# A nanobody against a STAS domain

The nanobody covers a patch of a STAS domain-containing protein from Thioalkalivibrio: an extended loop near the N terminus, one face of the neighbouring helix, and charged residues at the rim. All structures and binding effects described here are a prediction model's presumably sensible estimates, and none has been measured.

Target: MNTNEQPAIELPERLRIDAVETLTETARQPLDQGQPLRLDGDSVRDTDTAGLQLLAMLRREADRRGQPMTLDPVSPALESGLQRLGLEGHVQDSANPQGS

Starting nanobody: DVQLVESGGGSVQAGGSLRLSCAASGKTDSIKAMGWFRQAPGKEREGVAAGEVRFGIKYYADSVKGRFTVSLDNAENTVYLQMNSLKPEDTALYYCAAGRSVRGLLLRSESVDYWGQGTQVTVSS

Structure prediction before any mutation:
């Protein structure tokens, strides 16, 4: 079995505080299995601070576990939200995540 | 106490399209996610695509992303799989799956709470 069979997660159109618990629960499965966390942000049209901070927390947790995380593509609304919080480099870093 | 019935399978040539549907009946209020698994001869059953019912979080296996689209109709308790740009390696028995939790359905077949009987998809070159 190949661990790259885990689904890429398409973020919801409204990435806001009310979805944080559900998205966290969803992301825990690939994290707990040592699998890449692949996020697709193209559908995101509406964000708040909690939703954006969740992405930063997921990046931090993936890094702590030594697991790759990607967020690609990124919608204009999501990009703007990440820029407002100074998170765009932290969350969108495409530098070699499997690197050592 | 939840029954899942698939339809829409069939044969198509490579590059073609098919749309699968799966209707849930019974105690459907407990369903938090619905999706699709597939099993090709000689291979393990694998997740294909799934959708979370409350917020519309969607999940796709890397091998189908960009070609397949999952969608849910909560009013009809139905999940769909639009399959475009089909390849011979997509040939498999496709199973509808439903779960009382989003966690297991998306990633592990042993966490699925309800299965359909399966519908065959055959893609010829």
């Amino acid at each position: 079995m190949n661990t790259n069979e885990q689904p890429a997660i398409e973020l919801p159109e409204r990435l806001r505080i009310d979805a944080v618990e559900t998205l966290t629960e969803t992301a825990r499965q690939p994290l707990d299995q040592g699998q890449p966390l692949r996020l697709d942000g193209d559908s995101v049209r509406d964000t708040d601070t909690a939703g954006l901070q969740l992405l930063a927390m997921l990046r931090r947790e993936a890094d702590r576990r030594g697991q790759p995380m990607t967020l690609d593509p990124v919608s204009p609304a999501l990009e703007s939200g990440l820029q407002r919080l100074g998170l765009e480099g932290h969350v969108q870093d495409s530098a070699n995540p499997q690197g050592s | 106490d939840v029954q899942l019935v698939e339809s829409g399978g069939g044969s198509v040539q490579a590059g073609g399209s098919l749309r699968l549907s799966c209707a849930a009946s019974g105690k459907t209020d407990s369903i938090k996610a619905m999706g699709w698994f597939r099993q090709a001869p000689g291979k393990e059953r694998e997740g294909v695509a799934a959708g979370e019912v409350r917020f519309g979080i969607k999940y796709y296996a890397d091998s189908v992303k960009g070609r397949f689209t999952v969608s849910l109709d909560n009013a009809e308790n139905t999940v769909y799989l639009q399959m475009n740009s089909l390849k011979p390696e997509d040939t498999a028995l496709y199973y509808c799956a439903a779960g009382r939790s989003v966690r297991g359905l998306l990633l592990r077949s042993e966490s699925v709470d309800y299965w359909g009987q399966g519908t065959q998809v055959t893609v010829s070159s």

Numbering is sequential along each chain, with no antibody scheme. The binder's CDR2 lies across the target's loop (Pro7 to Pro12) and helix (Asp18 to Thr26), while CDR3 reaches target Gln33. Framework Asp62 and Lys65 form salt bridges with target Arg38 and Asp40. Each round mutates the parent, the best binder so far.

## 1. Position 108

Mutating arginine 108 to isoleucine leaves predicted affinity about the same, so the parent stays. This CDR3 arginine rests against target Gln33, whereas isoleucine only grazes Gln29 and Gln33. The arginine's contact seems to contribute little.

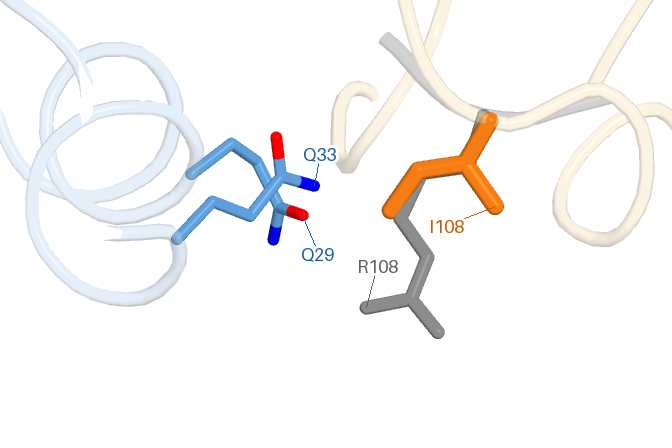
Arginine 108 (gray) to isoleucine (orange), with target Gln29 and Gln33 (blue). These views use one predicted model apiece and draw its polar contacts as dashes; the text follows the consensus of the predictions, so the two can differ.

## 2. Position 52

Glutamate 52 to tyrosine comes out far behind in the prediction. The CDR2 glutamate sits against target Thr22, and the mutant cannot be placed reliably. There may be no room for a ring.

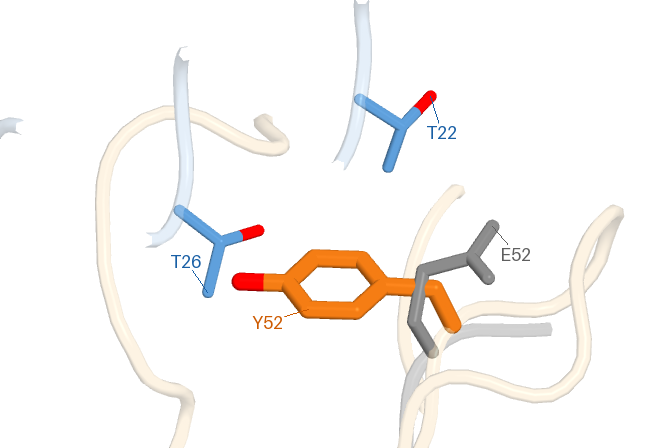
Glutamate 52 to tyrosine, with target Thr22 and Thr26.

## 3. Positions 55, 59 and 107

Together, phenylalanine 55 to isoleucine, tyrosine 59 to glycine and leucine 107 to lysine sharply lower predicted affinity. In the parent, Phe55 covers target Asp18, Ala19 and Thr22, Tyr59 meets target Pro7, Ile9 and Thr26, and Leu107 touches target Pro7. No convincing complex emerges, perhaps because so much nonpolar surface disappears, but no single mutation can be blamed.

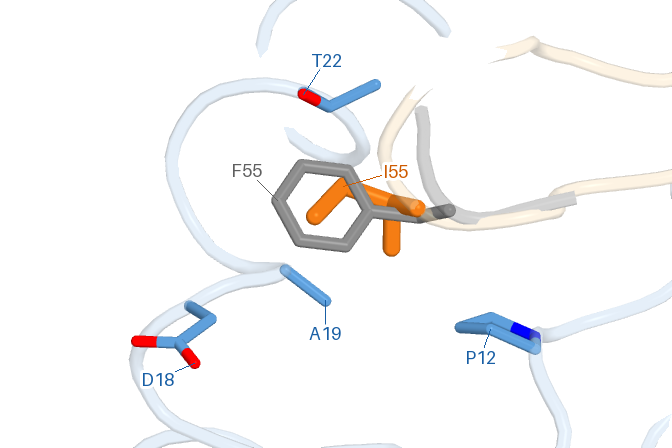
Phenylalanine 55 to isoleucine, with target Asp18, Ala19 and Thr22.

## 4. Positions 58 and 107

With lysine 58 to glutamate and leucine 107 to glutamine, predicted affinity is much lower. Binder Lys58 lies against target Glu10, their backbones hydrogen bonded. The mutant's placement is uncertain; repulsion from Glu10 and a more polar neighbour for target Pro7 could both contribute.

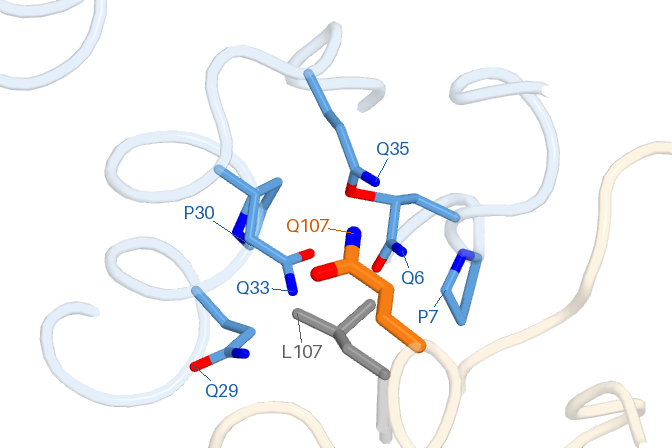
Leucine 107 to glutamine, overlaid on the parent's pose, near target Pro7, Pro30 and Gln33.

## 5. Position 58

Lysine 58 to tyrosine comes out behind in the prediction, with no dependable binding geometry. Tyrosine could in principle keep the backbone bond, so the loss suggests that lysine's positive side chain suits target Glu10.

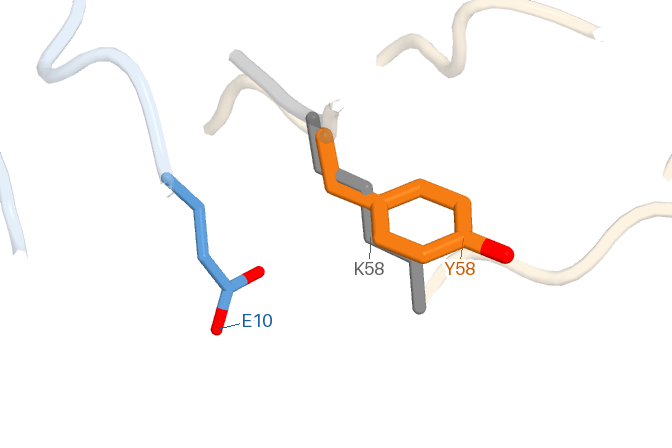
Lysine 58 to tyrosine, beside target Glu10.

## 6. Position 57

Changing isoleucine 57 to arginine greatly lowers predicted affinity. This CDR2 isoleucine nestles among target Pro12, Thr22 and Leu23. The mutant finds no clear pose, plausibly because this largely nonpolar site accommodates charge poorly.

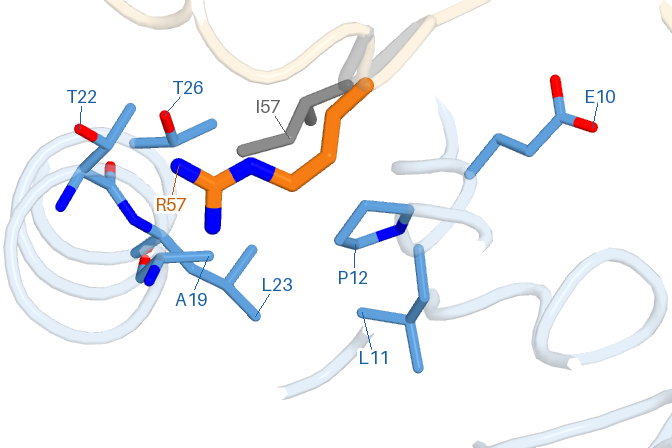
Isoleucine 57 to arginine, overlaid on the parent's pose, near target Pro12, Thr22 and Leu23.

## 7. Position 108

Arginine 108 to leucine finishes roughly level in the prediction and is not kept. Contact shifts from target Gln33 to Gln29. Again, a hydrophobic residue seems to gain nothing beside these amides.

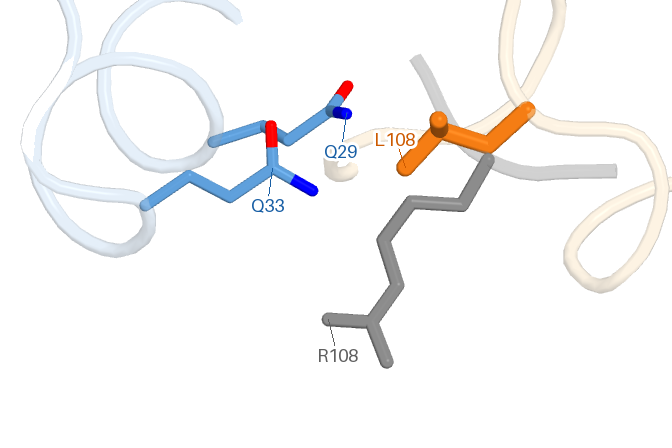
Arginine 108 to leucine, with target Gln29 and Gln33.

## 8. Position 57

For isoleucine 57 to alanine, predicted affinity is far lower. The complex is poorly defined, but a methyl group probably cannot fill the space isoleucine occupies between target Pro12, Thr22 and Leu23.

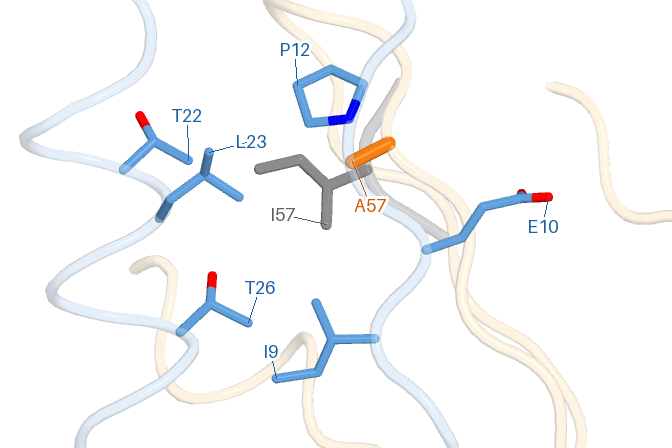
Isoleucine 57 to alanine, with target Pro12, Thr22 and Leu23.

## 9. Positions 59 and 108

Tyrosine 59 to methionine with arginine 108 to glutamine comes out far ahead in the prediction and becomes the parent. Met59 keeps contact with target Pro7 and Ile9 but gives up tyrosine's packing and hydrogen bond at Thr26. Binder Leu105 now meets that threonine, Leu107 leaves target Pro7, and Gln108 hydrogen bonds to target Gln33. Flexible methionine may fit the nonpolar loop residues better, although this round cannot apportion the credit.

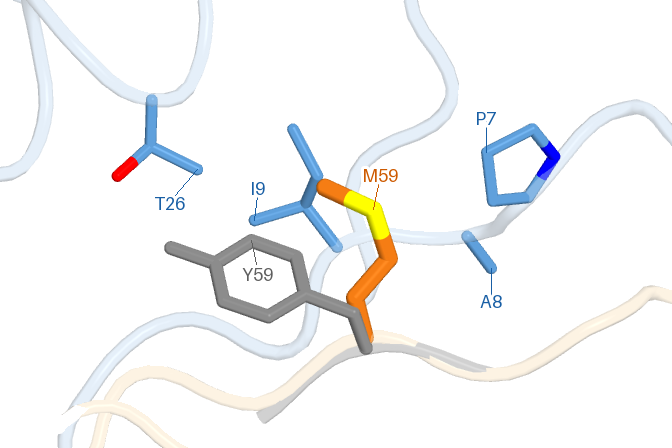
Tyrosine 59 to methionine, with target Pro7, Ile9 and Thr26.

## 10. Positions 55 and 105

Combining phenylalanine 55 to methionine and leucine 105 to serine lowers predicted affinity steeply. Met55 misses target Thr22, and Ser105 trades packing against target Thr26 for a backbone hydrogen bond with Gln29. Binder Arg54 gains a bond to target Asp18's backbone, but other CDR3 contacts with target Glu25, Gln29 and Gln33 vanish. The new bonds apparently cannot cover these losses.

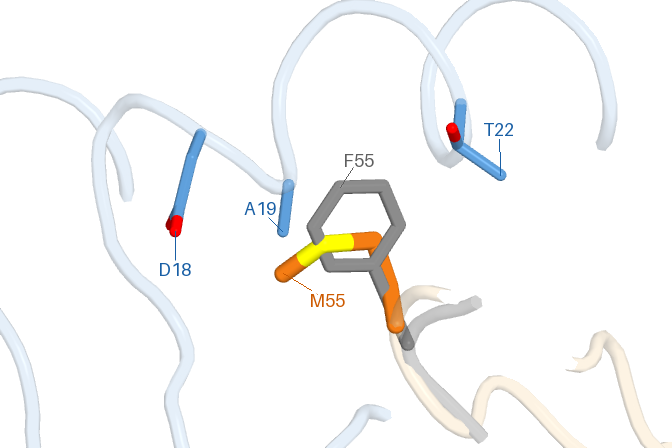
Phenylalanine 55 to methionine, with target Asp18, Ala19 and Thr22.

## 11. Position 111

Serine 111 to glycine gives higher predicted affinity and is carried forward. The serine only brushes target Gln29, and glycine has no lasting contact. Binder Tyr60 and Lys65 also lose their contacts with target Ala8, so the contacts do not explain the gain.

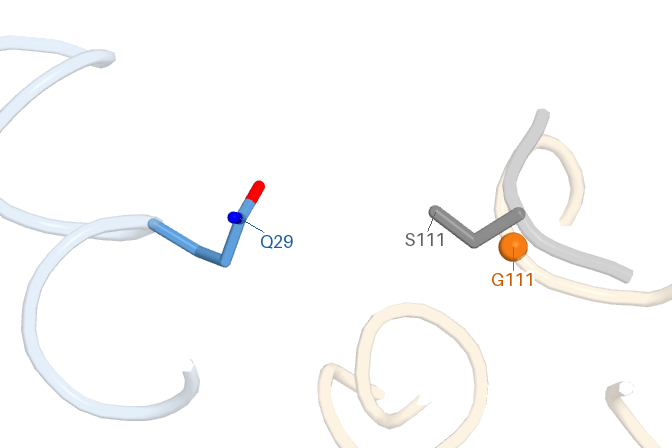
Serine 111 to glycine, near target Gln29.

## 12. Positions 54, 59 and 108

Arginine 54 to glutamate, methionine 59 to tyrosine and glutamine 108 to arginine together fall far behind in the prediction. Neither residue at 54 holds a target contact, and Arg108 preserves the bond to target Gln33. Tyr59 exchanges target Pro7 for Thr26, while binder Glu46 approaches the like-charged target Glu5. Either shift might hurt, but the mutations' effects are entangled.

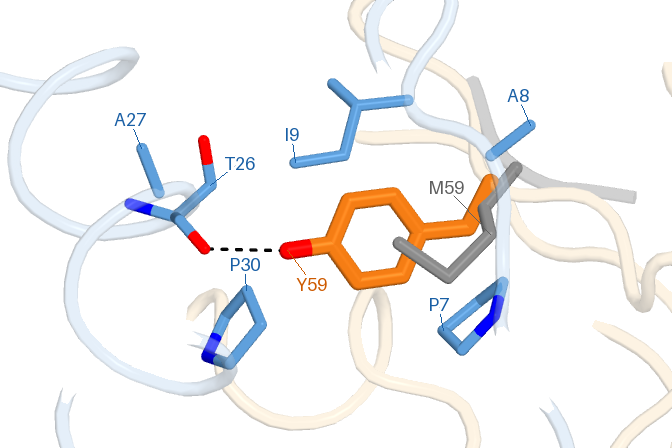
Methionine 59 to tyrosine, with target Pro7, Ile9 and Thr26.

## 13. Position 59

Alone, methionine 59 to tyrosine gives much lower predicted affinity. Both residues touch target Pro7 and Ile9, and the framework contacts with target Ala8 even return, so contacts offer no clear reason. The isolated reversal does suggest that methionine supplies much of the gain in round 9.

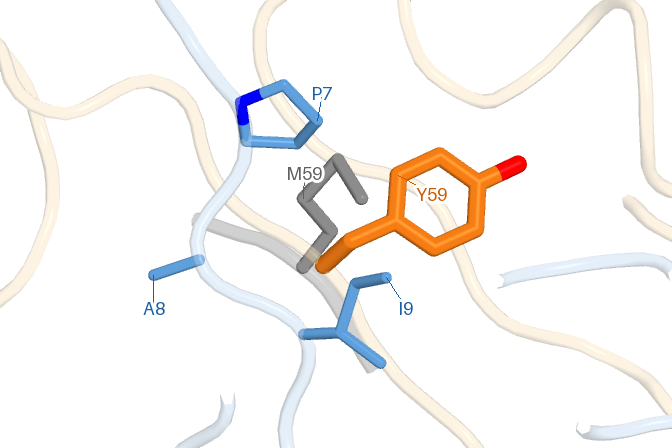
Methionine 59 to tyrosine, with target Pro7, Ala8 and Ile9.

## 14. Positions 105 and 106

Leucine 105 to phenylalanine plus leucine 106 to valine comes out far behind in the prediction. These CDR3 positions still meet target Thr26 and Gln29, respectively, while binder Glu46 again nears target Glu5. One or both replacements may fit less well despite keeping the same partners.

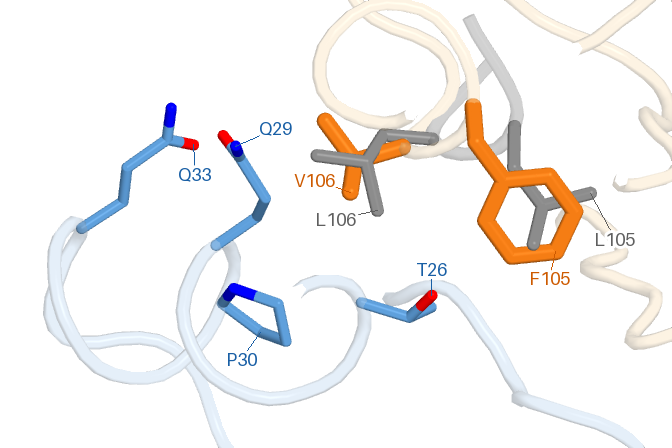
Leucine 105 to phenylalanine and leucine 106 to valine, with target Thr26, Gln29 and Pro30.

## 15. Positions 55, 56 and 103

With phenylalanine 55 to histidine, glycine 56 to alanine and arginine 103 to histidine, predicted affinity is far lower. His55 bonds to target Asp18's backbone but loses Thr22. Ala56 skims target Pro12 instead of Glu10, and His103 turns a glancing contact with target Gln29 into packing and a hydrogen bond. As in round 10, losing phenylalanine's coverage may outweigh new polar bonds.

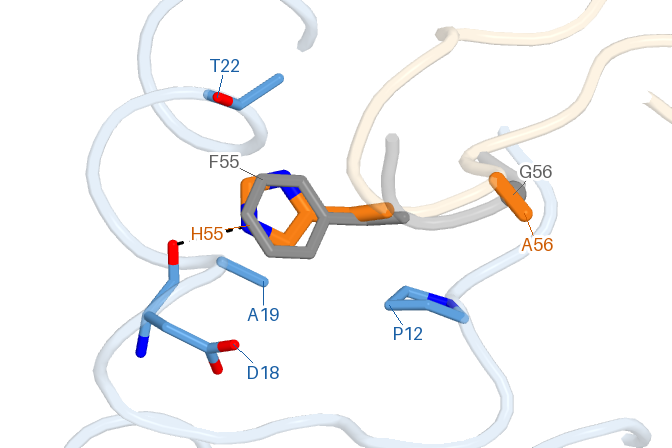
Phenylalanine 55 to histidine and glycine 56 to alanine, with target Pro12, Asp18, Ala19 and Thr22.

## 16. Positions 55 and 103

Pairing phenylalanine 55 to lysine with arginine 103 to histidine puts the design far behind in the prediction. No trustworthy pose remains. Lysine probably substitutes poorly for a ring lying on target Ala19 and Thr22, though its effect is not isolated.

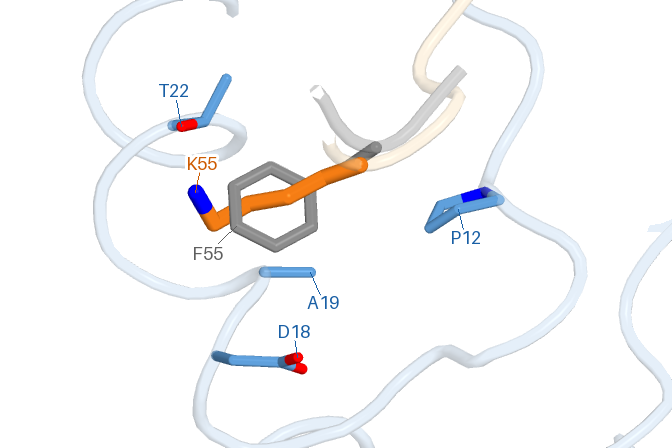
Phenylalanine 55 to lysine, with target Asp18, Ala19 and Thr22.

## 17. Positions 57, 103 and 111

Isoleucine 57 to tyrosine, arginine 103 to threonine and glycine 111 to asparagine come out ahead in the prediction, and all are kept. Tyr57 retains isoleucine's partners, adds target Leu11 and Ala19, and hydrogen bonds to the latter's backbone. Thr103 only brushes the helix, while Asn111 and Gln108 gain hydrogen bonds to target Gln29. Binder Tyr60 replaces Lys58 in packing against target Glu10. A better-filled site and the added bonds may both help.

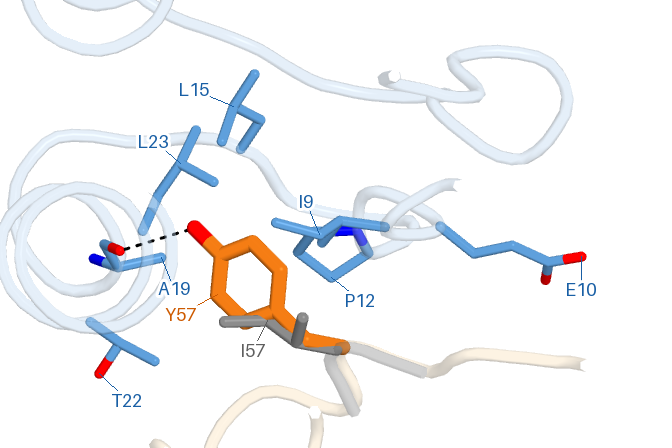
Isoleucine 57 to tyrosine, with target Pro12, Ala19, Thr22 and Leu23.

## What this target wants from a binder

Round 17 yields the best design, far ahead of the start in predicted affinity. It carries the new residues Tyr57, Met59, Thr103, Gln108 and Asn111.

Final nanobody: DVQLVESGGGSVQAGGSLRLSCAASGKTDSIKAMGWFRQAPGKEREGVAAGEVRFGYKMYADSVKGRFTVSLDNAENTVYLQMNSLKPEDTALYYCAAGRSVTGLLLQSENVDYWGQGTQVTVSS

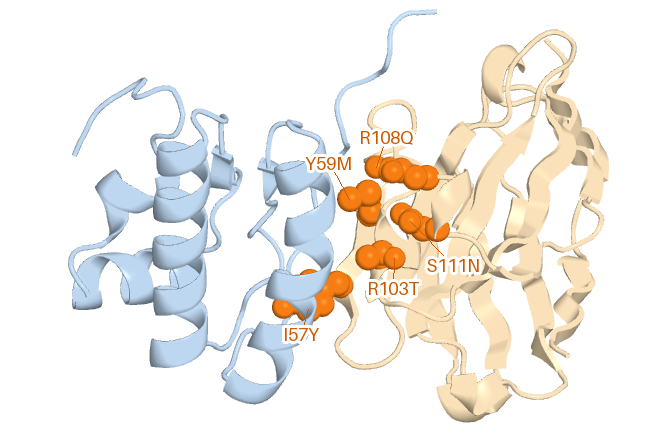
The final complex, with the target pale blue, the binder pale orange and side chains that differ from the start as orange spheres.

The predictions favor a largely hydrophobic CDR2: phenylalanine at 55 on the target's helix, a bulky uncharged residue such as tyrosine at 57 between helix and loop, and methionine at 59 against target Pro7 and Ile9. Methionine's advantage is shown in isolation, whereas support for Phe55 and Tyr57 comes from combined mutations.

Around this core, they favor keeping Glu52, Lys58 beside target Glu10, and the leucines at 105 and 106. The best design also retains the framework salt bridges and offers amides at 108 and 111 to the target's glutamines, although 108 tolerates other side chains.

They disfavor tyrosine at 52, 58 or 59, arginine or alanine at 57, and combinations that give up nonpolar packing for extra hydrogen bonds.